# Shaping a nanobody against a bacterial DUF4242 protein

The target is a bacterial protein containing a DUF4242 domain, and the sequence used here may be just one domain of it.

Target sequence: MPRVVFTHAVLDPALWASKHSERVTAFASWGTNVVDYLSADGGDTVAVSVDVHDLAAMQAALGSPEIAAAKQAHGVVEPITMLVEQG

The binder is a nanobody (VHH) of 125 residues, numbered sequentially along the chain without an antibody numbering scheme.

Starting nanobody: DVQLVESGGGSVQAGGSLRLSCAASGKIRRILIMGWFRQAPGKEREGVAAGLTAGPSIYYADSVKGRFTVSLDNAENTVYLQMNSLKPEDTALYYCAALATTVDSPYPGSFSIYWGQGTQVTVSS

The site on the target spans a helical stretch from Leu55 to Gly63, strand residues such as Met82 and Val84, and loops around Pro2, Asp54 and Glu78. All structures and substitution effects described here come from computer prediction, and none has been measured. Each trial modifies the running best and is compared with it.

## CDR2 and the contacts around it

Trial 1: what do A97Q/S110K do in the binder's CDR3?

Result: The pair is predicted to strongly destabilize the complex, and no reliable pose emerges. Binder Ala97 had a backbone hydrogen bond to target Gln59, and binder Ser110 a hydrogen bond to target Glu78. Lysine looks like a natural partner for glutamate, but both new side chains need more room, and either could be responsible.

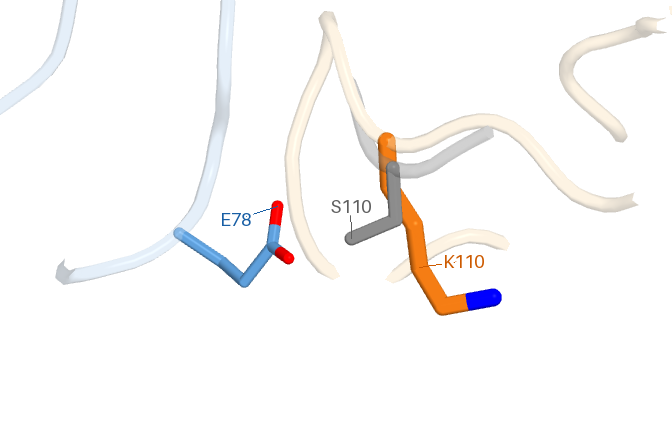
S110K overlaid on the earlier pose near target Glu78, with the old side chain gray, the new one orange and target residues blue. Dashes in these pictures mark polar contacts in a single prediction; the text follows the consensus of the predictions, so the two can differ.

Trial 2: how does L52E fare in CDR2?

Result: Strong destabilization is predicted, with no dependable binding mode. Binder Leu52 lay against target Pro2, Leu55 and Val84. Glutamate probably pays heavily for shedding water beside nonpolar groups that cannot balance its charge.

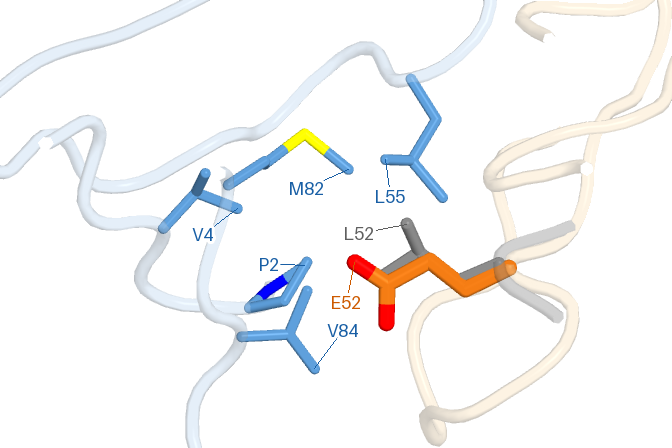
L52E overlaid on the earlier pose among target Pro2, Leu55 and Val84.

Trial 3: what about Y59K, farther along CDR2?

Result: It is predicted to destabilize the complex severely, leaving its arrangement uncertain. Binder Tyr59 hydrogen-bonded to target Asp54 and rested against that residue, Leu55 and Ala56. Despite the nearby acid, a flexible, charged lysine may be a poor fit for this partly nonpolar surface.

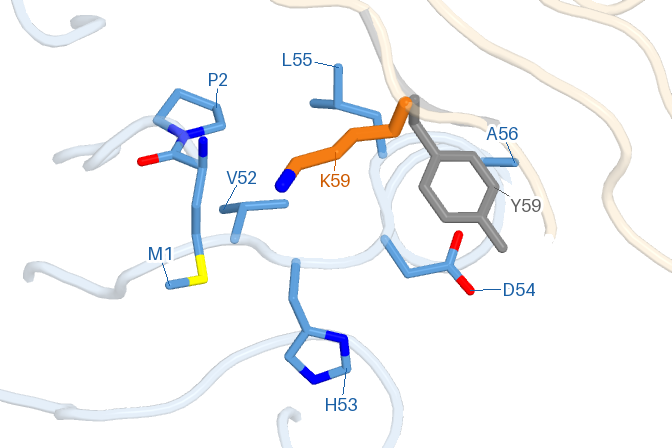
Y59K overlaid on the earlier pose beside target Asp54, Leu55 and Ala56.

Trial 4: what happens with G55S in CDR2?

Result: This substitution is predicted to stabilize the complex and becomes the running best. Binder Gly55 had no consistent contact, while serine grazes target Val84, and binder Leu99 now reaches target Met82. So light a touch explains little, though replacing a flexible glycine may help hold the loop in shape.

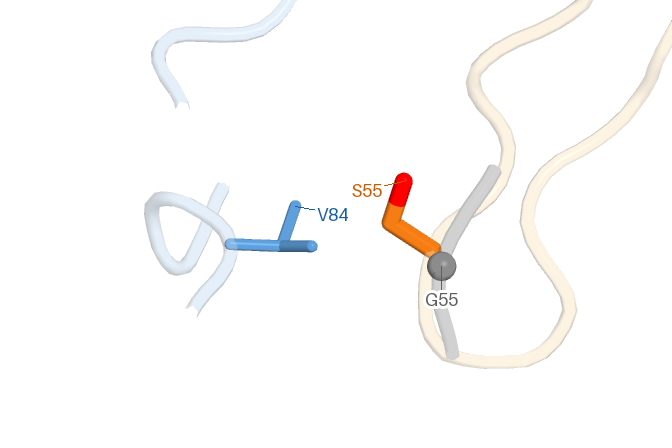
G55S next to target Val84.

Trial 5: what is the effect of Y107R/F111Q in CDR3?

Result: Together they are predicted to destabilize the complex sharply. Binder Arg107 lies against target Glu78, as the tyrosine did. Binder Phe111 touched target Phe6, Leu62 and Ile80, whereas glutamine only brushes Leu62. Binder Leu99 also leaves target Met82, and binder Ser110 loses its hydrogen bond to Glu78. Lost nonpolar packing is a plausible cause, although the arginine may contribute.

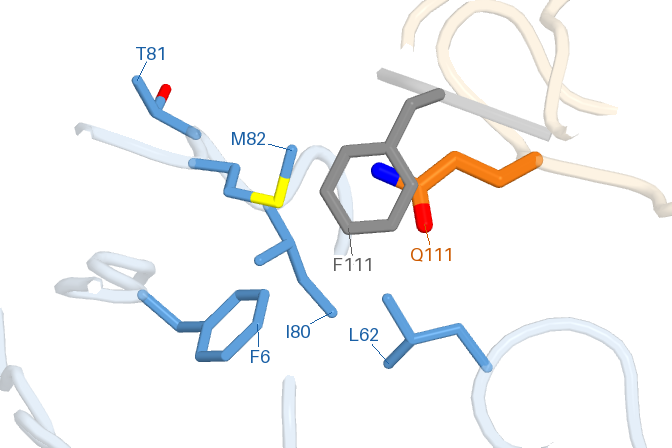
F111Q with target Phe6, Leu62 and Ile80.

Trial 6: how does CDR2 respond to S57L/Y59V?

Result: A large destabilization is predicted. Binder Leu57 keeps the serine's contact with target Pro2, but binder Val59 touches only target Leu55, giving up Asp54 and Ala56. Elsewhere, binder Leu52 leaves target Pro2, and binder Ile33 and Leu99 leave target Met82. The interface appears to loosen broadly, and neither substitution can be singled out.

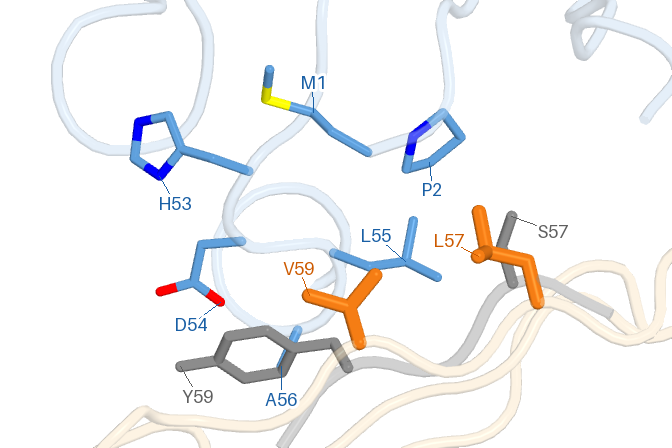
S57L/Y59V near target Pro2, Asp54, Leu55 and Ala56.

## The nonpolar face around target Met82

Trial 7: what does L99M do in CDR3?

Result: Predicted stability is essentially unchanged, so leucine stays. Binder Leu99 touched target Leu62 and Met82, and methionine retains only Met82. Binder Ile113 picks up Leu62, while binder Ile33 loses its backbone hydrogen bond to target Gln59. These similarly sized nonpolar side chains seem interchangeable here, perhaps because a neighbor compensates.

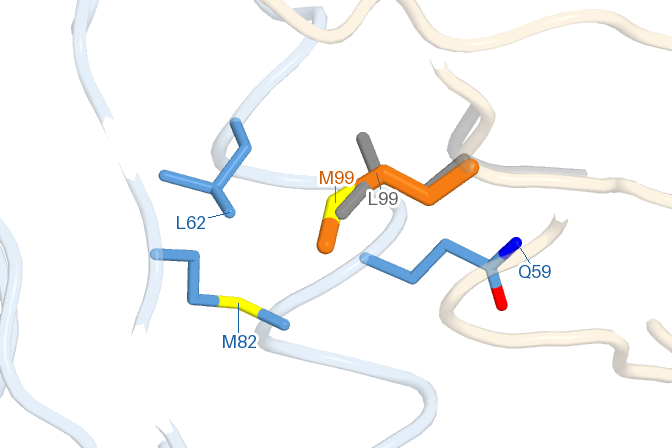
L99M with target Gln59, Leu62 and Met82.

Trial 8: what comes of L52F in CDR2?

Result: Phenylalanine is predicted to stabilize the complex, and this variant takes over as the running best. Binder Phe52 keeps target Leu55 and Val84 and exchanges Pro2 for Val4 and Met82. The ring probably fills this hydrophobic patch more fully than leucine. The gain comes even though binder Ile33 and Leu99 lose target Met82 and binder Ser57 loses target Pro2.

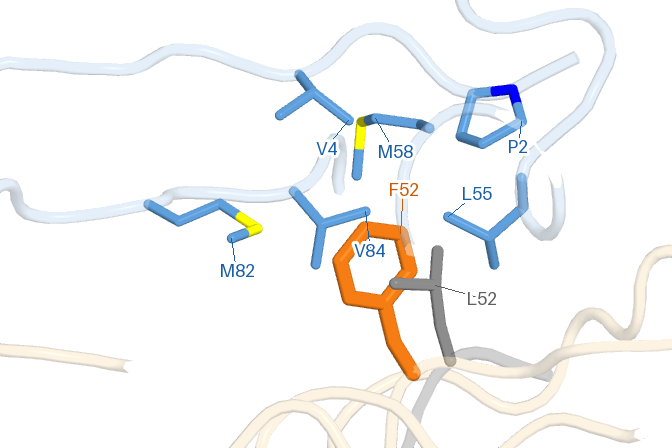
L52F among target Val4, Leu55, Met82 and Val84.

Trial 9: how do F52S in CDR2 and S110K in CDR3 fare together?

Result: They are predicted to destabilize the complex greatly, and no trustworthy pose is found. Serine at binder position 52 removes the ring that covered target Val4, Leu55, Met82 and Val84, a likely cost. Binder Ser110 only skimmed target Glu78 and Pro79 in the running best, but the lysine's share of the damage remains unknown.

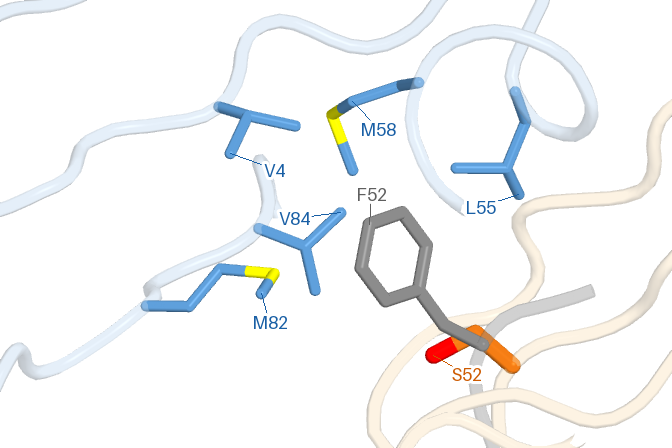
F52S overlaid on the earlier pose near target Val4, Leu55, Met82 and Val84.

Trial 10: what happens with I33F in CDR1?

Result: The prediction is strong destabilization, without a well-defined pose. Binder Ile33 sat against target Gln59 and hydrogen-bonded to it through the backbone. Phenylalanine has the same backbone groups, so the likelier problem is a ring too bulky for this spot against the helix.

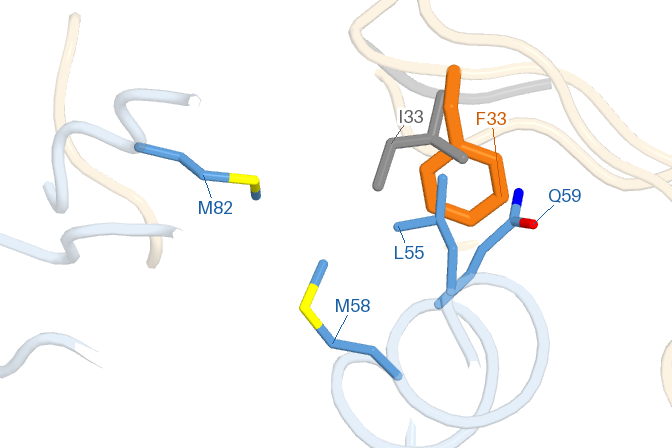
I33F overlaid on the earlier pose near target Leu55, Gln59 and Met82.

Trial 11: what do F52I in CDR2 and F111M in CDR3 do?

Result: This combination is predicted to destabilize the complex. Binder Ile52 holds target Leu55 and Val84 but misses Val4 and Met82. Binder Met111 keeps target Ile80 and Met82, swapping Leu62 for Phe6. Binder Ile33 regains target Met82, and binder Ser57 regains target Pro2. Reduced coverage at position 52 would fit trial 8, but the methionine could matter too.

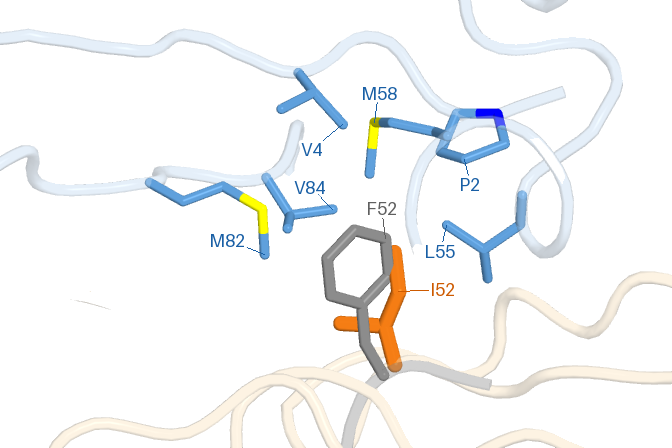
F52I with target Val4, Leu55, Met82 and Val84.

## The target helix and its flanking loops

Trial 12: how does Y59T behave in CDR2?

Result: It is predicted to leave stability about the same, and tyrosine is retained. Binder Thr59 keeps target His53 and Leu55, loses Asp54 and Ala56, and hydrogen-bonds to the Leu55 backbone instead of Asp54. Binder Ser55 and Ser57 settle against target Val84 and Pro2, respectively. Neither the ring nor its bond to Asp54 therefore seems essential. An uncharged hydrogen-bonding group, which lysine and valine lack, may be what suits this position.

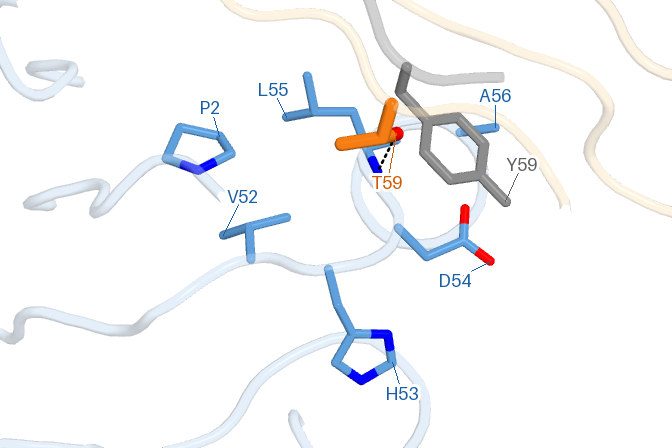
Y59T beside target His53, Asp54, Leu55 and Ala56.

Trial 13: what follows from G35H in CDR1 and Y107R in CDR3?

Result: The complex is predicted to be heavily destabilized, and the partners cannot be placed reliably. Binder Gly35 just touched target Gln59, and binder Tyr107 lay against target Glu78. Histidine may crowd the helix, but the arginine also appeared in trial 5, so the cause is ambiguous.

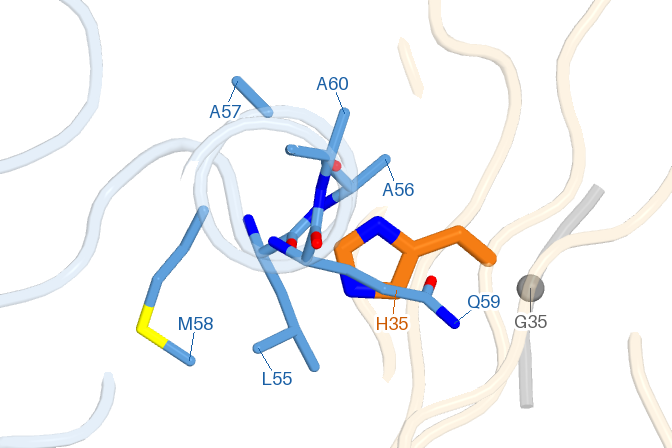
G35H overlaid on the earlier pose near target Leu55, Ala56 and Gln59.

Trial 14: what is the effect of Y107V/I113V in CDR3?

Result: These substitutions are predicted to stabilize the complex, and both enter the running best. Binder Val107 still touches target Glu78. Binder Val113 keeps target Gly63 and trades Gln59 for Leu62. Binder Leu99 regains target Met82, while binder Phe111 leaves target Leu62 and binder Ile33 loses its backbone hydrogen bond to target Gln59. Smaller side chains may let CDR3 seat more comfortably, though neither valine can be credited alone.

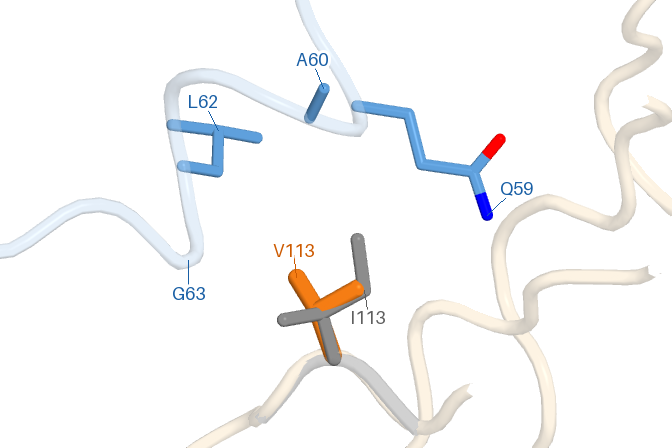
I113V against target Gln59, Leu62 and Gly63.

## The target strand around Ile80

Trial 15: how does F111R fare in CDR3?

Result: Arginine is predicted to destabilize the complex. Binder Phe111 covered target Ile80 and Met82, whereas Arg111 keeps only Ile80 and adds a hydrogen bond to its backbone. Binder Leu99 parts from target Met82, binder Trp115 parts from target Ala60, and binder Ser110 loses its hydrogen bond to target Glu78. The new bond apparently cannot repay these losses.

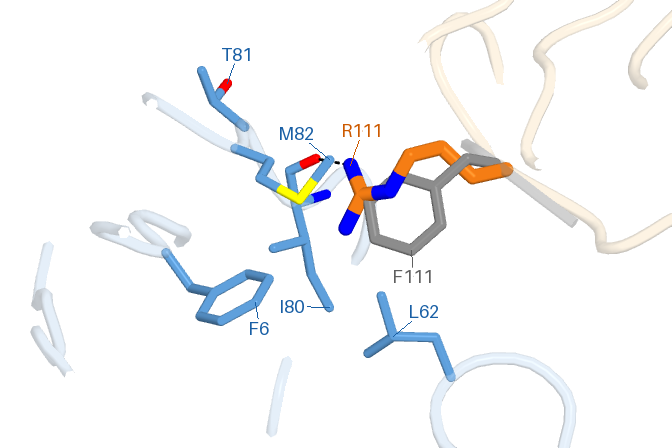
F111R near target Ile80 and Met82.

Trial 16: what about L32R in CDR1?

Result: Here a large destabilization is predicted, with no convincing pose. Binder Leu32 rested on target Met82, whose side chain suits a nonpolar neighbor. A long, charged arginine is probably hard to accommodate beside it.

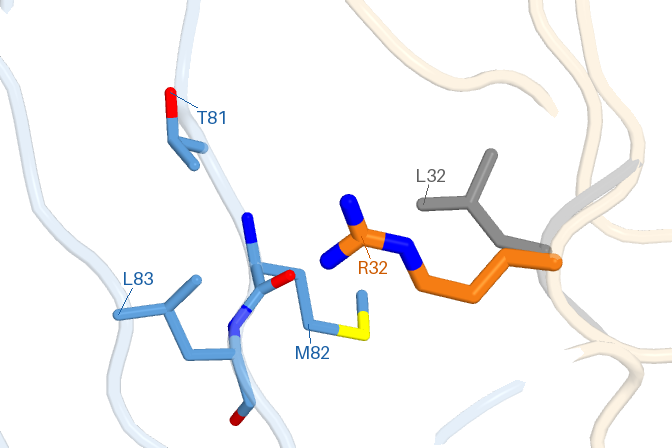
L32R overlaid on the earlier pose beside target Thr81, Met82 and Leu83.

## Around target Gln59

Trial 17: what does A98N do in CDR3?

Result: The predicted effect is neutral, and alanine stays. Both residues make only glancing contact with target Gln59, so the side chain probably contributes little. Binder Phe52 and Tyr59 gain target Pro2, while Tyr59 gives up target Ala56 and Asp54, including the hydrogen bond. As in trial 12, that bond appears dispensable.

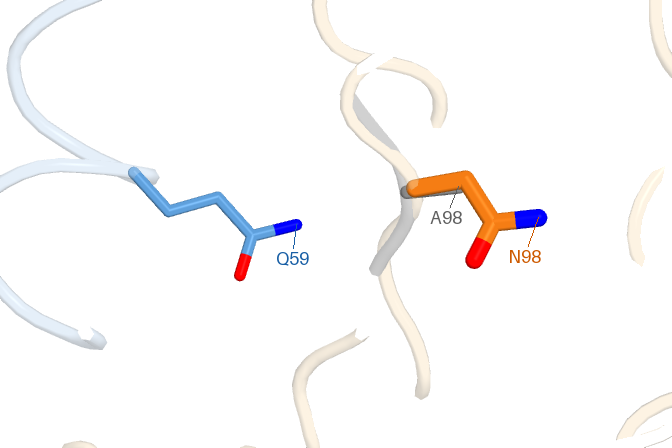
A98N next to target Gln59.

Trial 18: what happens with G35N in CDR1?

Result: It is predicted to destabilize the complex substantially. Where binder Gly35 grazed target Gln59, asparagine presses against target Ala56 and Gln59 and hydrogen-bonds to the latter. Binder Ile33 gains target Leu55, and binder Phe52 and Tyr59 gain target Pro2. However, binder Ala50 loses target Ala56, and Tyr59 loses target Asp54. These contacts alone do not explain so large a drop, but a side chain here may wedge the helix out of position, as histidine might have in trial 13.

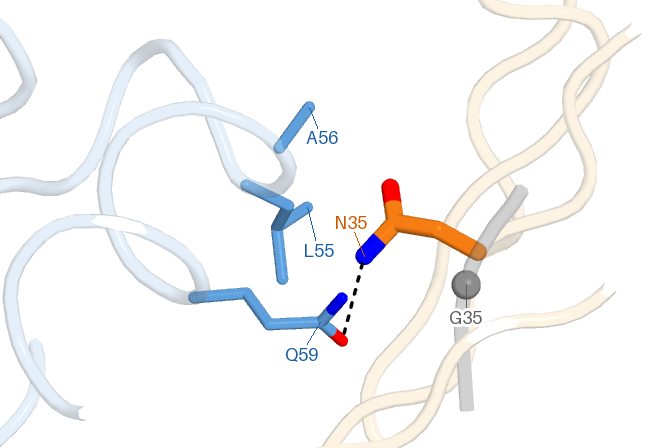
G35N against target Leu55, Ala56 and Gln59.

Trial 19: how does A98F fare in CDR3?

Result: No appreciable change in stability is predicted, so the running best stands. Even phenylalanine only skims target Gln59. Binder Ile33 gains target Leu55, binder Phe52 and Ser57 gain target Pro2, and Phe52 loses target Met82. Tolerance of both asparagine and phenylalanine suggests that this side chain lies mostly outside the interface.

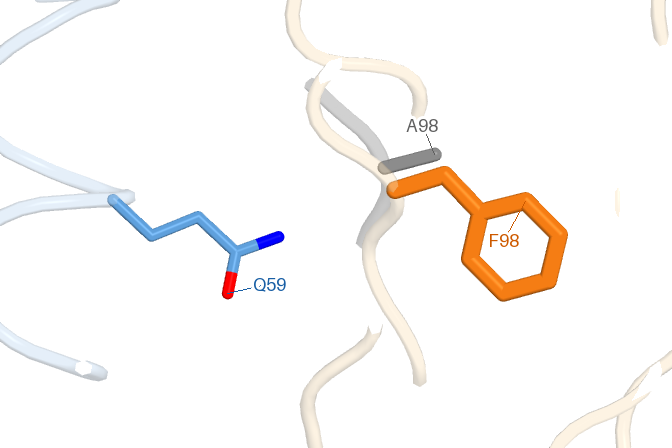
A98F next to target Gln59.

## The assembled interface

The best design overall carries L52F/G55S/Y107V/I113V. It is predicted to form a far more stable complex than the starting nanobody, and its interface is modelled with confidence.

Final nanobody: DVQLVESGGGSVQAGGSLRLSCAASGKIRRILIMGWFRQAPGKEREGVAAGFTASPSIYYADSVKGRFTVSLDNAENTVYLQMNSLKPEDTALYYCAALATTVDSPVPGSFSVYWGQGTQVTVSS

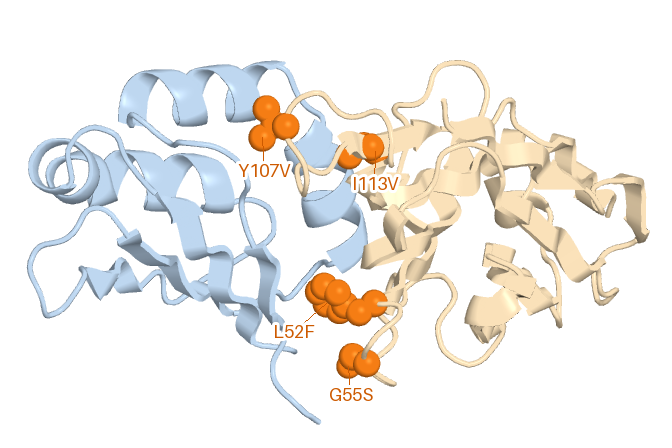
The final complex, with the target pale blue, the binder pale orange and side chains that differ from the start as orange spheres.

## What this target wants from a binder

The predictions favor nonpolar coverage of the target's strands. Binder position 52 does best with phenylalanine, spanning target Val4, Leu55, Met82 and Val84. Binder Leu32 and Phe111 close in around target Met82, with Phe111 also covering Ile80, and position 99 accepts leucine or methionine.

Along the target helix, they favor a close fit, with binder Gly35 left bare and Ile33 kept in preference to a ring. Binder Phe37, Ala50 and Trp115 also line this helix but were never varied, and binder Ala97 supplies a backbone hydrogen bond to target Gln59. At the edges, the predictions favor serine at binder position 55, tyrosine or threonine at 59, and valines at 107 and 113 as a pair. Position 98 is permissive.

The substitutions to avoid, by these predictions, are the charged ones tried at binder positions 32, 52, 59 and 111, and added bulk at 33 or 35. Arginine at 107 and lysine at 110 are suspect despite the nearby target Glu78, though neither was tried alone. On this surface, a new hydrogen bond or an opposite charge appears to be worth less than well-fitted nonpolar packing.